The target was the YbaK/aminoacyl-tRNA synthetase-associated domain-containing protein.

Target sequence: MNTQDLYENNIKLLKSLNVQFKECTSEPVLSYETAEKVRKEFGLTGTESKSLFLKAKDGKYYMFVSVEGKRADFEKIKDKLGVKISVASQEELKSQTGCEPYCAIPFGYPKEITILIDPEIYNQQKFIFSPGPTEKTIEIAGKDVEIIFSALPNNKIRL

Starting minibinder sequence: QKDKDDEKLDKKVEKQMKKDEKLIKKLKKELKKAEKEGDEKEVKKIKKKLIMVQARLNYNFNILY

Co-folded model of the target and the binder:
């Protein structure tokens, strides 16, 4: 699985669920400053997603999905999972999910990856995320976030 | 109160972020020089490295904030 496969999985899912979306193409979005430029250029007003790829001490992998500006509560995650966790290596991110190093995304990777959901993602008016390629930005209505995550084949744990 | 493992992670991430900020400034200067000299291979090499370092800086920001 590679970045193009992730992109295709994202688009196919959105279309199959009849979720309306804005898709923007830009310079690579590699900083909050560039993300702000993209939002201004394309009139995006939604909340940016954030994703962190985590590895539990028992060897299981998790994708933590939340929103920009909200620090991950690693103690809460540890308590919920009952195991110690760490940030997975970038080699593990790429091999397990197909994401480029440092470019974790909220969905589209293999079902074997469990998603840790910060429920704050369901409280947004609009939601902005990467579908894999750093030149692509997608915005959807907040009401559709739960529709998408409910339809994913991945196991989901709500925090 | 944060436990010791969380404080160690934060310090390690902050240290890497400071290094990456300096590296980005250096690479941007080198990129300007390579572009001025018309060295297309060096430009491509530096741009690829900038992409990786910028992505790492952003990812580490997301760990802290």
């Amino acid at each position: 699985m590679n970045t193009q496969d992730l992109y295709e999985n994202n688009i196919k899912l959105l279309k199959s669920l009849n979720v309306q979306f804005k898709e923007c193409t830009s310079e690579p979005v590699l900083s909050y400053e560039t993300a702000e430029k993209v939002r201004k250029e394309f009139g995006l007003t939604g909340t940016e997603s954030k994703s962190l790829f985590l590895k539990a001490k028992d060897g299981k992998y998790y994708m933590f999905v939340s929103v920009e500006g909200k620090r991950a509560d690693f103690e809460k995650i540890k308590d919920k999972l009952g195991v110690k966790i760490s940030v997975a290596s970038q080699e593990e991110l790429k091999s397990q999910t197909g994401c480029e190093p440092y470019c974790a995304i909220p969905f589209g990777y293999p079902k074997e990856i469990t998603i840790l959901i910060d429920p704050e993602i369901y409280n947004q008016q609009k939601f902005i995320f990467s579908p894999g390629p750093t030149e692509k930005t997608i915005e959807i209505a907040g009401k559709d976030v739960e529709i998408i995550f409910s339809a994913l084949p991945n196991n989901k744990i709500r925090l | 109160q944060k436990d010791k493992d969380d404080e160690k992670l934060d310090k390690k991430v902050e240290k890497q972020m400071k290094k990456d900020e300096k590296l980005i400034k250096k690479l941007k200067k080198e990129l300007k020089k390579a572009e001025k000299e018309g060295d297309e291979k060096e430009v491509k090499k530096i741009k690829k490295k900038l992409i990786m370092v910028q992505a790492r800086l952003n990812y580490n920001f997301n760990i802290l904030y």

All structures and changes in binding described here were predicted by a computational model, and none was measured.

## Trial 1: D3S and R56Y

The replacements D3S and R56Y were together predicted to be deleterious. Binder D3, in the N-terminal loop, had sat near the like-charged target E75, and serine formed a hydrogen bond there instead. In helix 2, tyrosine lay against target Y102 as arginine had. Binder I63 lost a backbone hydrogen bond to target R71, but the contacts did not clearly explain the decline.

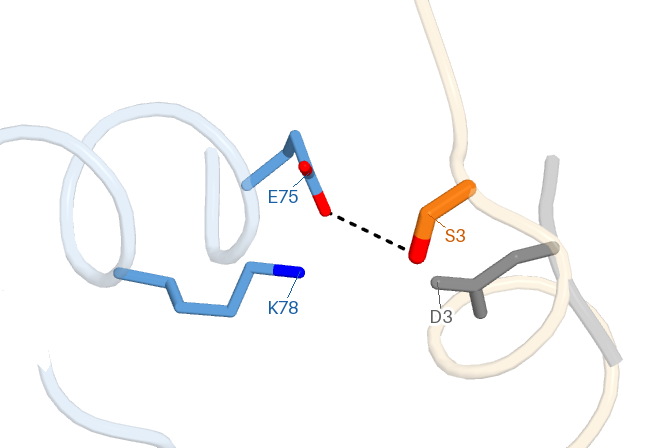
D3S near target E75 and K78, with the old side chain in gray, the new one in orange and target residues in blue. The close-ups each come from a single predicted structure, whose polar contacts are dashed; some don't hold up in repeat predictions, and the text doesn't count them.

## Trial 2: F61L and Y65H

Combining F61L with Y65H was neutral by the model, and neither was kept. Leucine at binder position 61 still touched target Y32. The C-terminal histidine retained tyrosine's hydrogen bonds to target K50, K70 and R71. These used the binder's backbone, which may explain why the side chain could change.

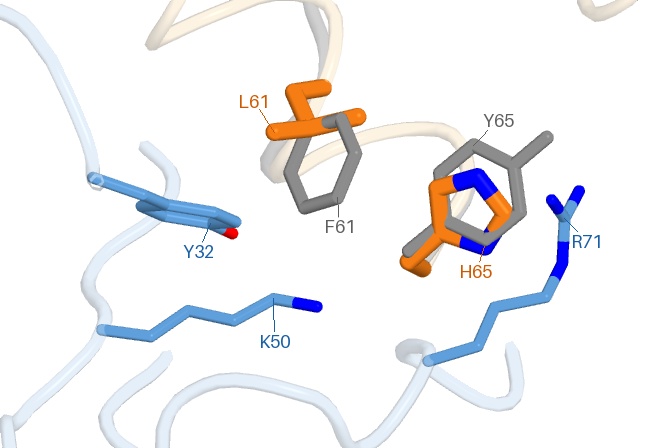
F61L and Y65H with target Y32, K50 and R71.

## Trial 3: N62A

N62A left the binder about as likely to bind, by the model, and was set aside. Alanine gave up the hydrogen bond from this helix 2 position to target Y32, while preserving the contact and backbone hydrogen bond with target K50. The bond to Y32 therefore seemed dispensable.

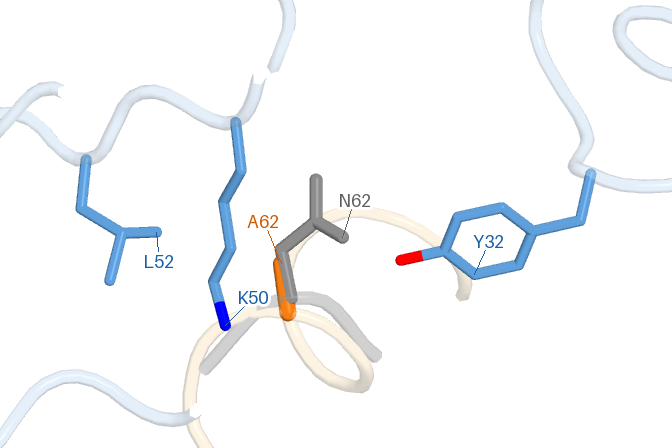
N62A among target Y32, K50 and L52.

## Trial 4: D10W and L64F

With D10W and L64F, the model rated the binder far less likely to bind. Binder D10, in helix 1, had formed a salt bridge with target R71, whereas tryptophan only rested against it. F64 kept its backbone hydrogen bond to the same arginine. The lost charge pairing or the added aromatic bulk could have been responsible.

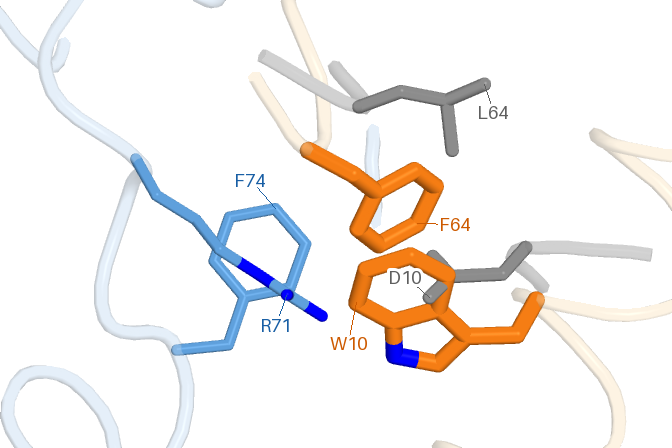
D10W and L64F beside target R71 and F74.

## Trial 5: N62Q

The prediction for N62Q was neutral, so the starting design remained the parent. Like alanine, the longer glutamine lost the hydrogen bond to target Y32 and held on to target K50. This again suggested that asparagine's particular geometry mattered little.

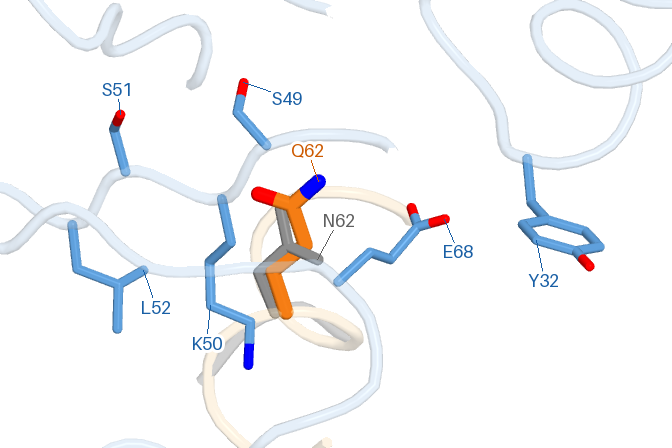
N62Q with target Y32, K50, L52 and E68.

## Trial 6: D3A

D3A made no appreciable difference to predicted binding and was not retained. Alanine removed the negative charge near target E75 but found no steady contact of its own. Binder K2 left the vicinity of target R71 and formed a salt bridge with target D79. Relieving these repulsions in the loop was apparently not enough to help.

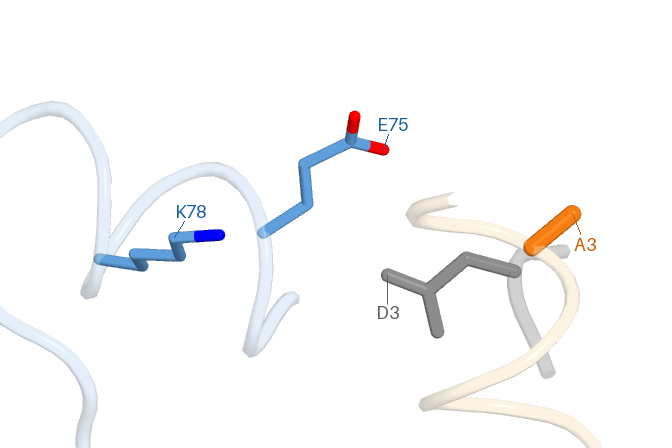
D3A near target E75 and K78.

## Trial 7: D3S and N58L

Pairing D3S with N58L was predicted to be beneficial, and this design became the parent. Binder S3 again hydrogen-bonded to target E75. In helix 2, N58 had touched target L30 and S31, while leucine lay against L30 and Y32, two side chains well suited to a nonpolar partner. Since D3S had also appeared in the unfavorable first trial, leucine was the likelier contributor, though it was not tested alone.

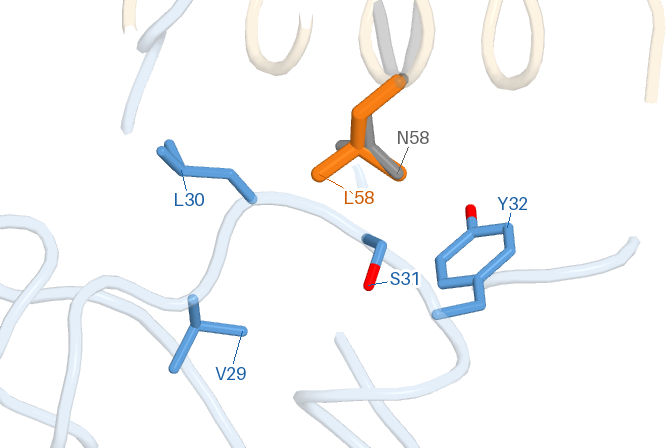
N58L beside target V29, L30, S31 and Y32.

## Trial 8: D10I

On its own, D10I was predicted to be deleterious. The salt bridge to target R71 disappeared, and isoleucine hardly reached the arginine. Binder S3, D6 and Q54 also lost contacts. Together with the tryptophan variant, this suggested that position 10 was better served by a negative charge than by a hydrophobic group.

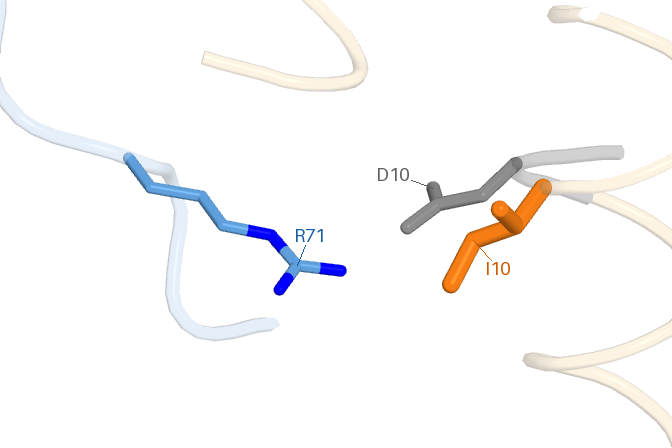
D10I opposite target R71.

## Trial 9: L64E and Y65M

The model judged L64E with Y65M strongly deleterious. Both binder residues kept their backbone hydrogen bonds, to target R71 at position 64 and to K50, K70 and R71 at position 65, so the contacts did not account for the drop. Suspicion fell on position 64, which had also changed in trial 4, whereas position 65 had tolerated histidine.

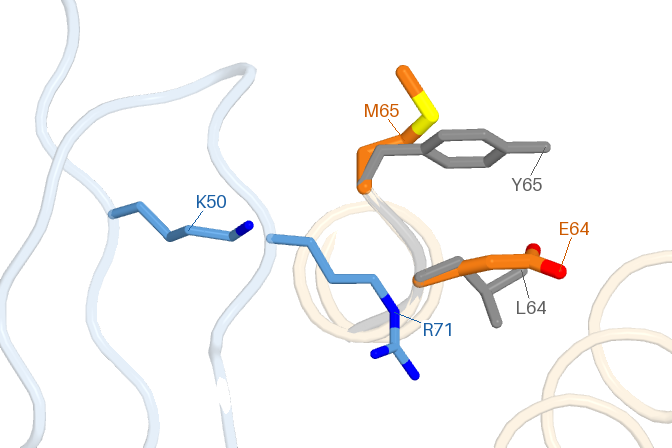
L64E and Y65M with target K50 and R71.

## Trial 10: I51Y

I51Y made the binder more likely to bind, by the model, and was carried into the parent. Isoleucine at this helix 2 position had touched only target L30. Tyrosine extended the contact to target P28 and T134 and hydrogen-bonded to E100 and T134. A ring with a polar tip appeared to suit this site, where nonpolar surface lay beside hydrogen-bonding partners.

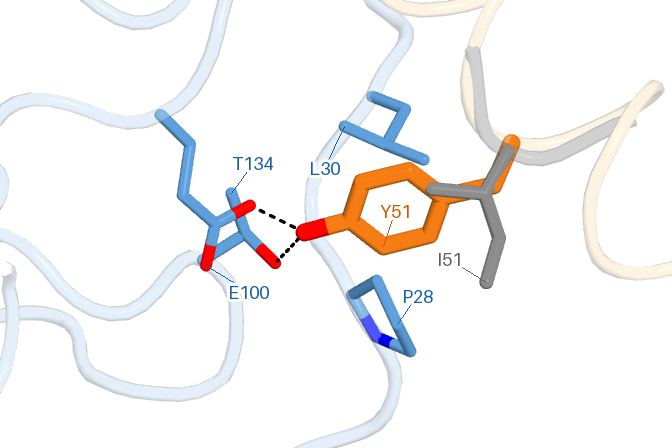
I51Y among target P28, L30, E100 and T134.

## Trial 11: Y51F and L64Y

Y51F and L64Y together had a large deleterious effect on predicted binding. Lacking the hydroxyl, binder F51 stayed against target P28 and L30 but lost the hydrogen bonds to E100 and T134. Binder Y64 leaned on target R71, and the backbone hydrogen bonds from positions 64 and 65 to that residue were gone. Either replacement could have contributed.

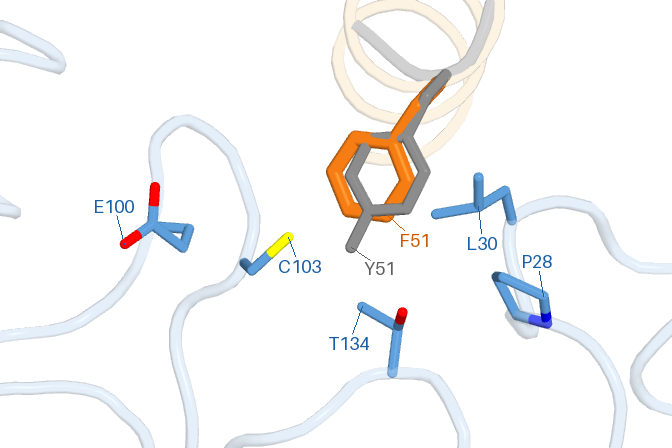
Y51F with target P28, L30, E100 and T134.

## Trial 12: R56K and L64E

A binder carrying R56K and L64E was much less likely to bind, by the model. Lysine preserved the positive charge and the contact with target Y102. Binder E64 even added a salt bridge to target R71, although binder Y51 lost its hydrogen bond to target E100. Every design lacking L64 had fared badly, hinting that leucine supported the shape of the binder's C-terminal end in a way a new charge pair could not replace.

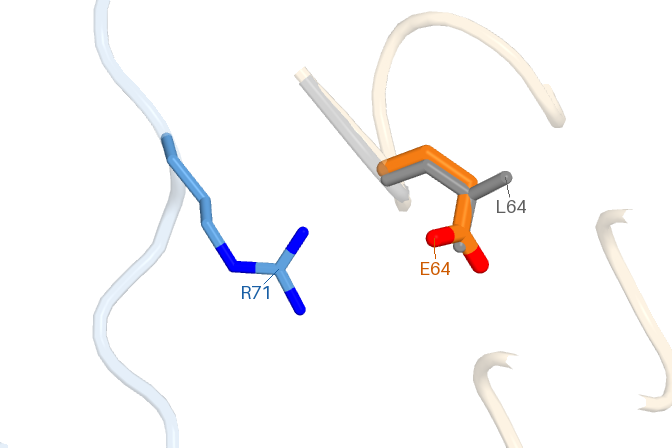
L64E next to target R71.

## Trial 13: R56Y and L58Y

Introducing R56Y and L58Y was predicted to be highly deleterious. Binder Y56 remained against target Y102. Y58 kept leucine's contacts with target L30 and Y32, reached S31 and hydrogen-bonded to E68, while binder D5 lost its salt bridge to target K84. The larger ring at position 58 may have shifted the binder, but R56Y had accompanied a decline before and could also have been the cause.

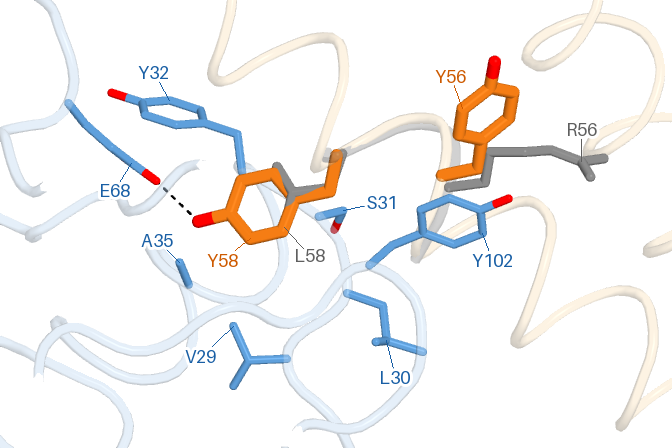
R56Y and L58Y with target L30, S31, Y32, E68 and Y102.

## Trial 14: D6E and F61L

D6E combined with F61L was beneficial in the prediction, and both entered the parent. Binder D6, in helix 1, had touched target F74 near the like-charged E75. The longer glutamate kept that contact and hydrogen-bonded to the F74 backbone, though it now lay near target D73. L61 still met target Y32, and binder L9 and I63 gained hydrophobic contacts. As F61L had been part of a neutral pair, glutamate's extra reach was the more plausible explanation.

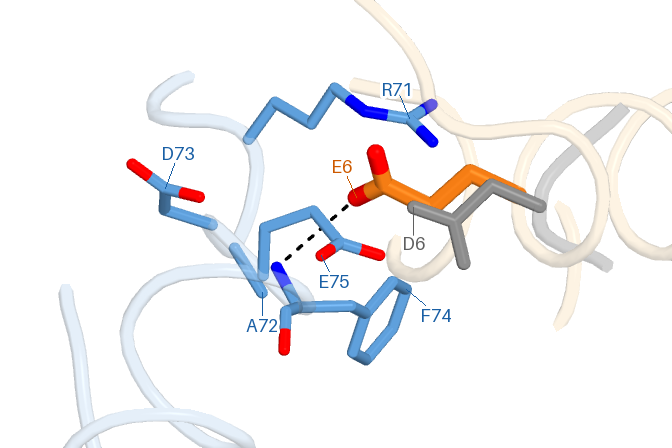
D6E alongside target D73, F74 and E75.

## Trial 15: L61K and I63E

Predicted binding fell sharply with L61K and I63E, a strongly deleterious pair. Binder K61 still touched target Y32. I63 had nestled against target L52 and V87, but glutamate retained only L52, and binder Y59 lost its hydrogen bond to the backbone of target F53. Placing a carboxylate on this hydrophobic patch was probably costly, although the lysine's share was unknown.

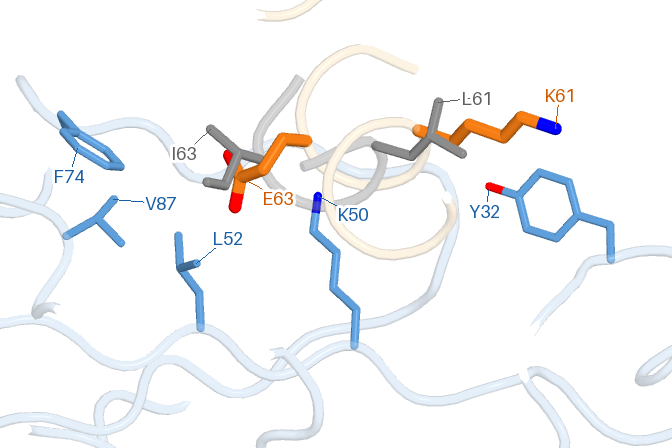
L61K and I63E with target Y32, L52 and V87.

## Trial 16: D5M and E6K

The model found D5M with E6K deleterious. Methionine in helix 1 only grazed target K84, with which binder D5 had formed a salt bridge. Binder K6 lost glutamate's contact and hydrogen bond with target F74 and lay against the like-charged R71. Both replacements removed an acid facing a basic part of the target, a plausible reason for the decline.

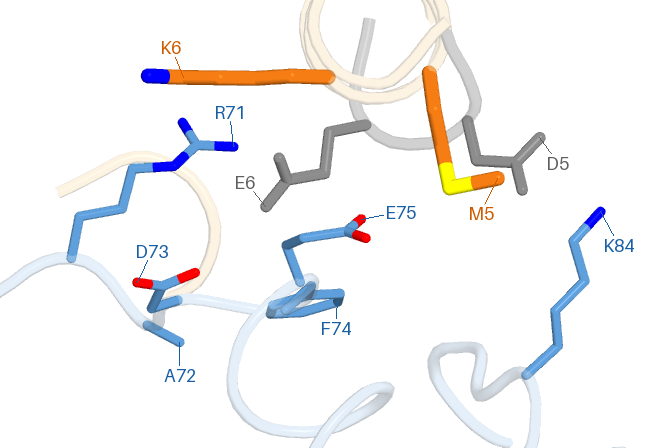
D5M and E6K with target R71, F74 and K84.

## Trial 17: E6K and Y51Q

E6K and Y51Q left the binder less likely to bind, by the model. Binder K6 again traded target F74 for a position against R71. Q51 touched only target L30, losing the contact with P28 and the hydrogen bonds to E100 and T134. A polar tip without the ring did not reproduce tyrosine's interactions, though the two effects could not be separated.

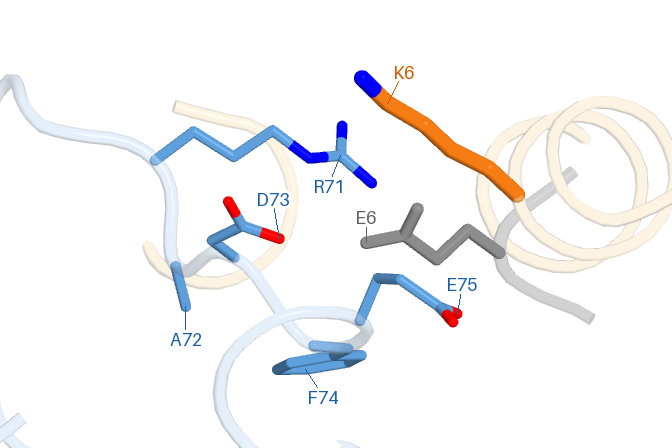
E6K near target R71, D73, F74 and E75.

## Trial 18: E6P and L61F

Together, E6P and L61F were predicted to be deleterious. Proline made only marginal contact with target E75, gave up the interactions with F74 and may have disturbed the start of helix 1. Binder F61 met target Y32 as it had in earlier parents, making proline the likelier cause.

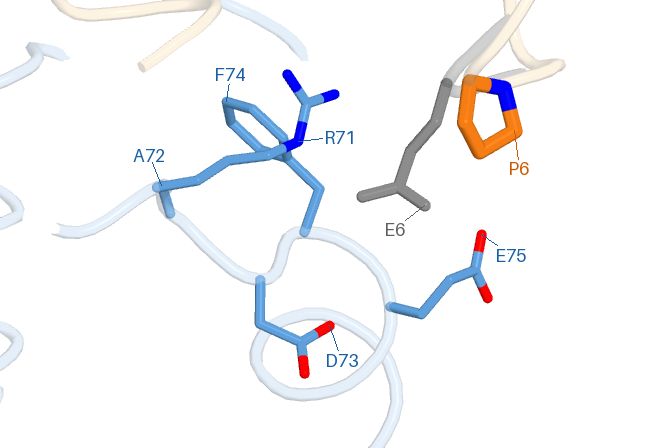
E6P near target D73, F74 and E75.

## Trial 19: L61M

L61M came out neutral in the model and was not adopted. Methionine lay against target Y32 much as leucine and phenylalanine had, suggesting that this binder position accepted several nonpolar shapes.

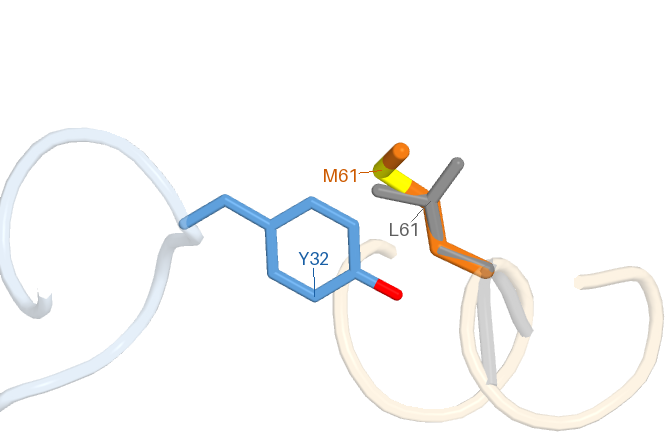
L61M beside target Y32.

## The final design

The best design came from trial 14 and carried D3S, D6E, I51Y, N58L and F61L. By the model, it was far more likely to bind than the starting design, and its interface was predicted with confidence.

Final sequence: QKSKDEEKLDKKVEKQMKKDEKLIKKLKKELKKAEKEGDEKEVKKIKKKLYMVQARLLYNLNILY

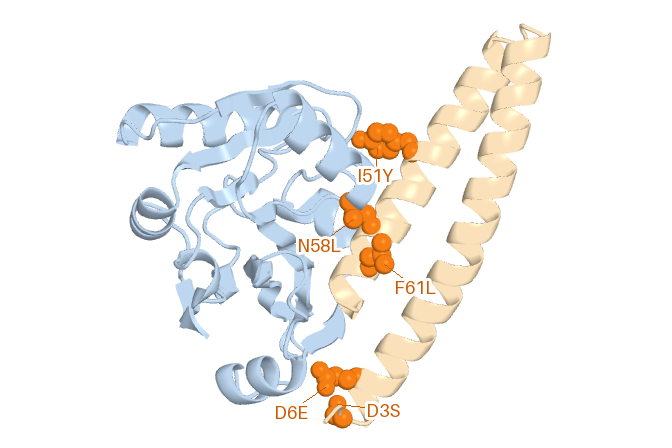
The final complex, with the target in pale blue, the binder in pale orange and side chains that differ from the start as orange spheres.

## What the predictions favored

Along binder helix 2, the predictions favored tyrosine at 51, covering target P28 and L30 while hydrogen-bonding to E100 and T134. They also favored leucine at 58 against target L30 and Y32, a nonpolar residue at 61, and isoleucine at 63 against target L52 and V87. Binder M52, A55, R56 and Y59 surrounded target Y102, though only R56 among them was varied.

In helix 1, acids were preferred: D10 for target R71, E6 for the F74 backbone and, less certainly, D5 for K84. Binder positions 3 and 62 appeared tolerant, and position 65 engaged the target through its backbone.

The predictions argued against hydrophobic residues at 10, lysine or proline at 6, a charge at 63, tyrosine at 56 or 58, and replacing Y51 or L64. Except at position 10, these warnings rested on paired replacements. Extra contacts alone did not ensure better predicted binding.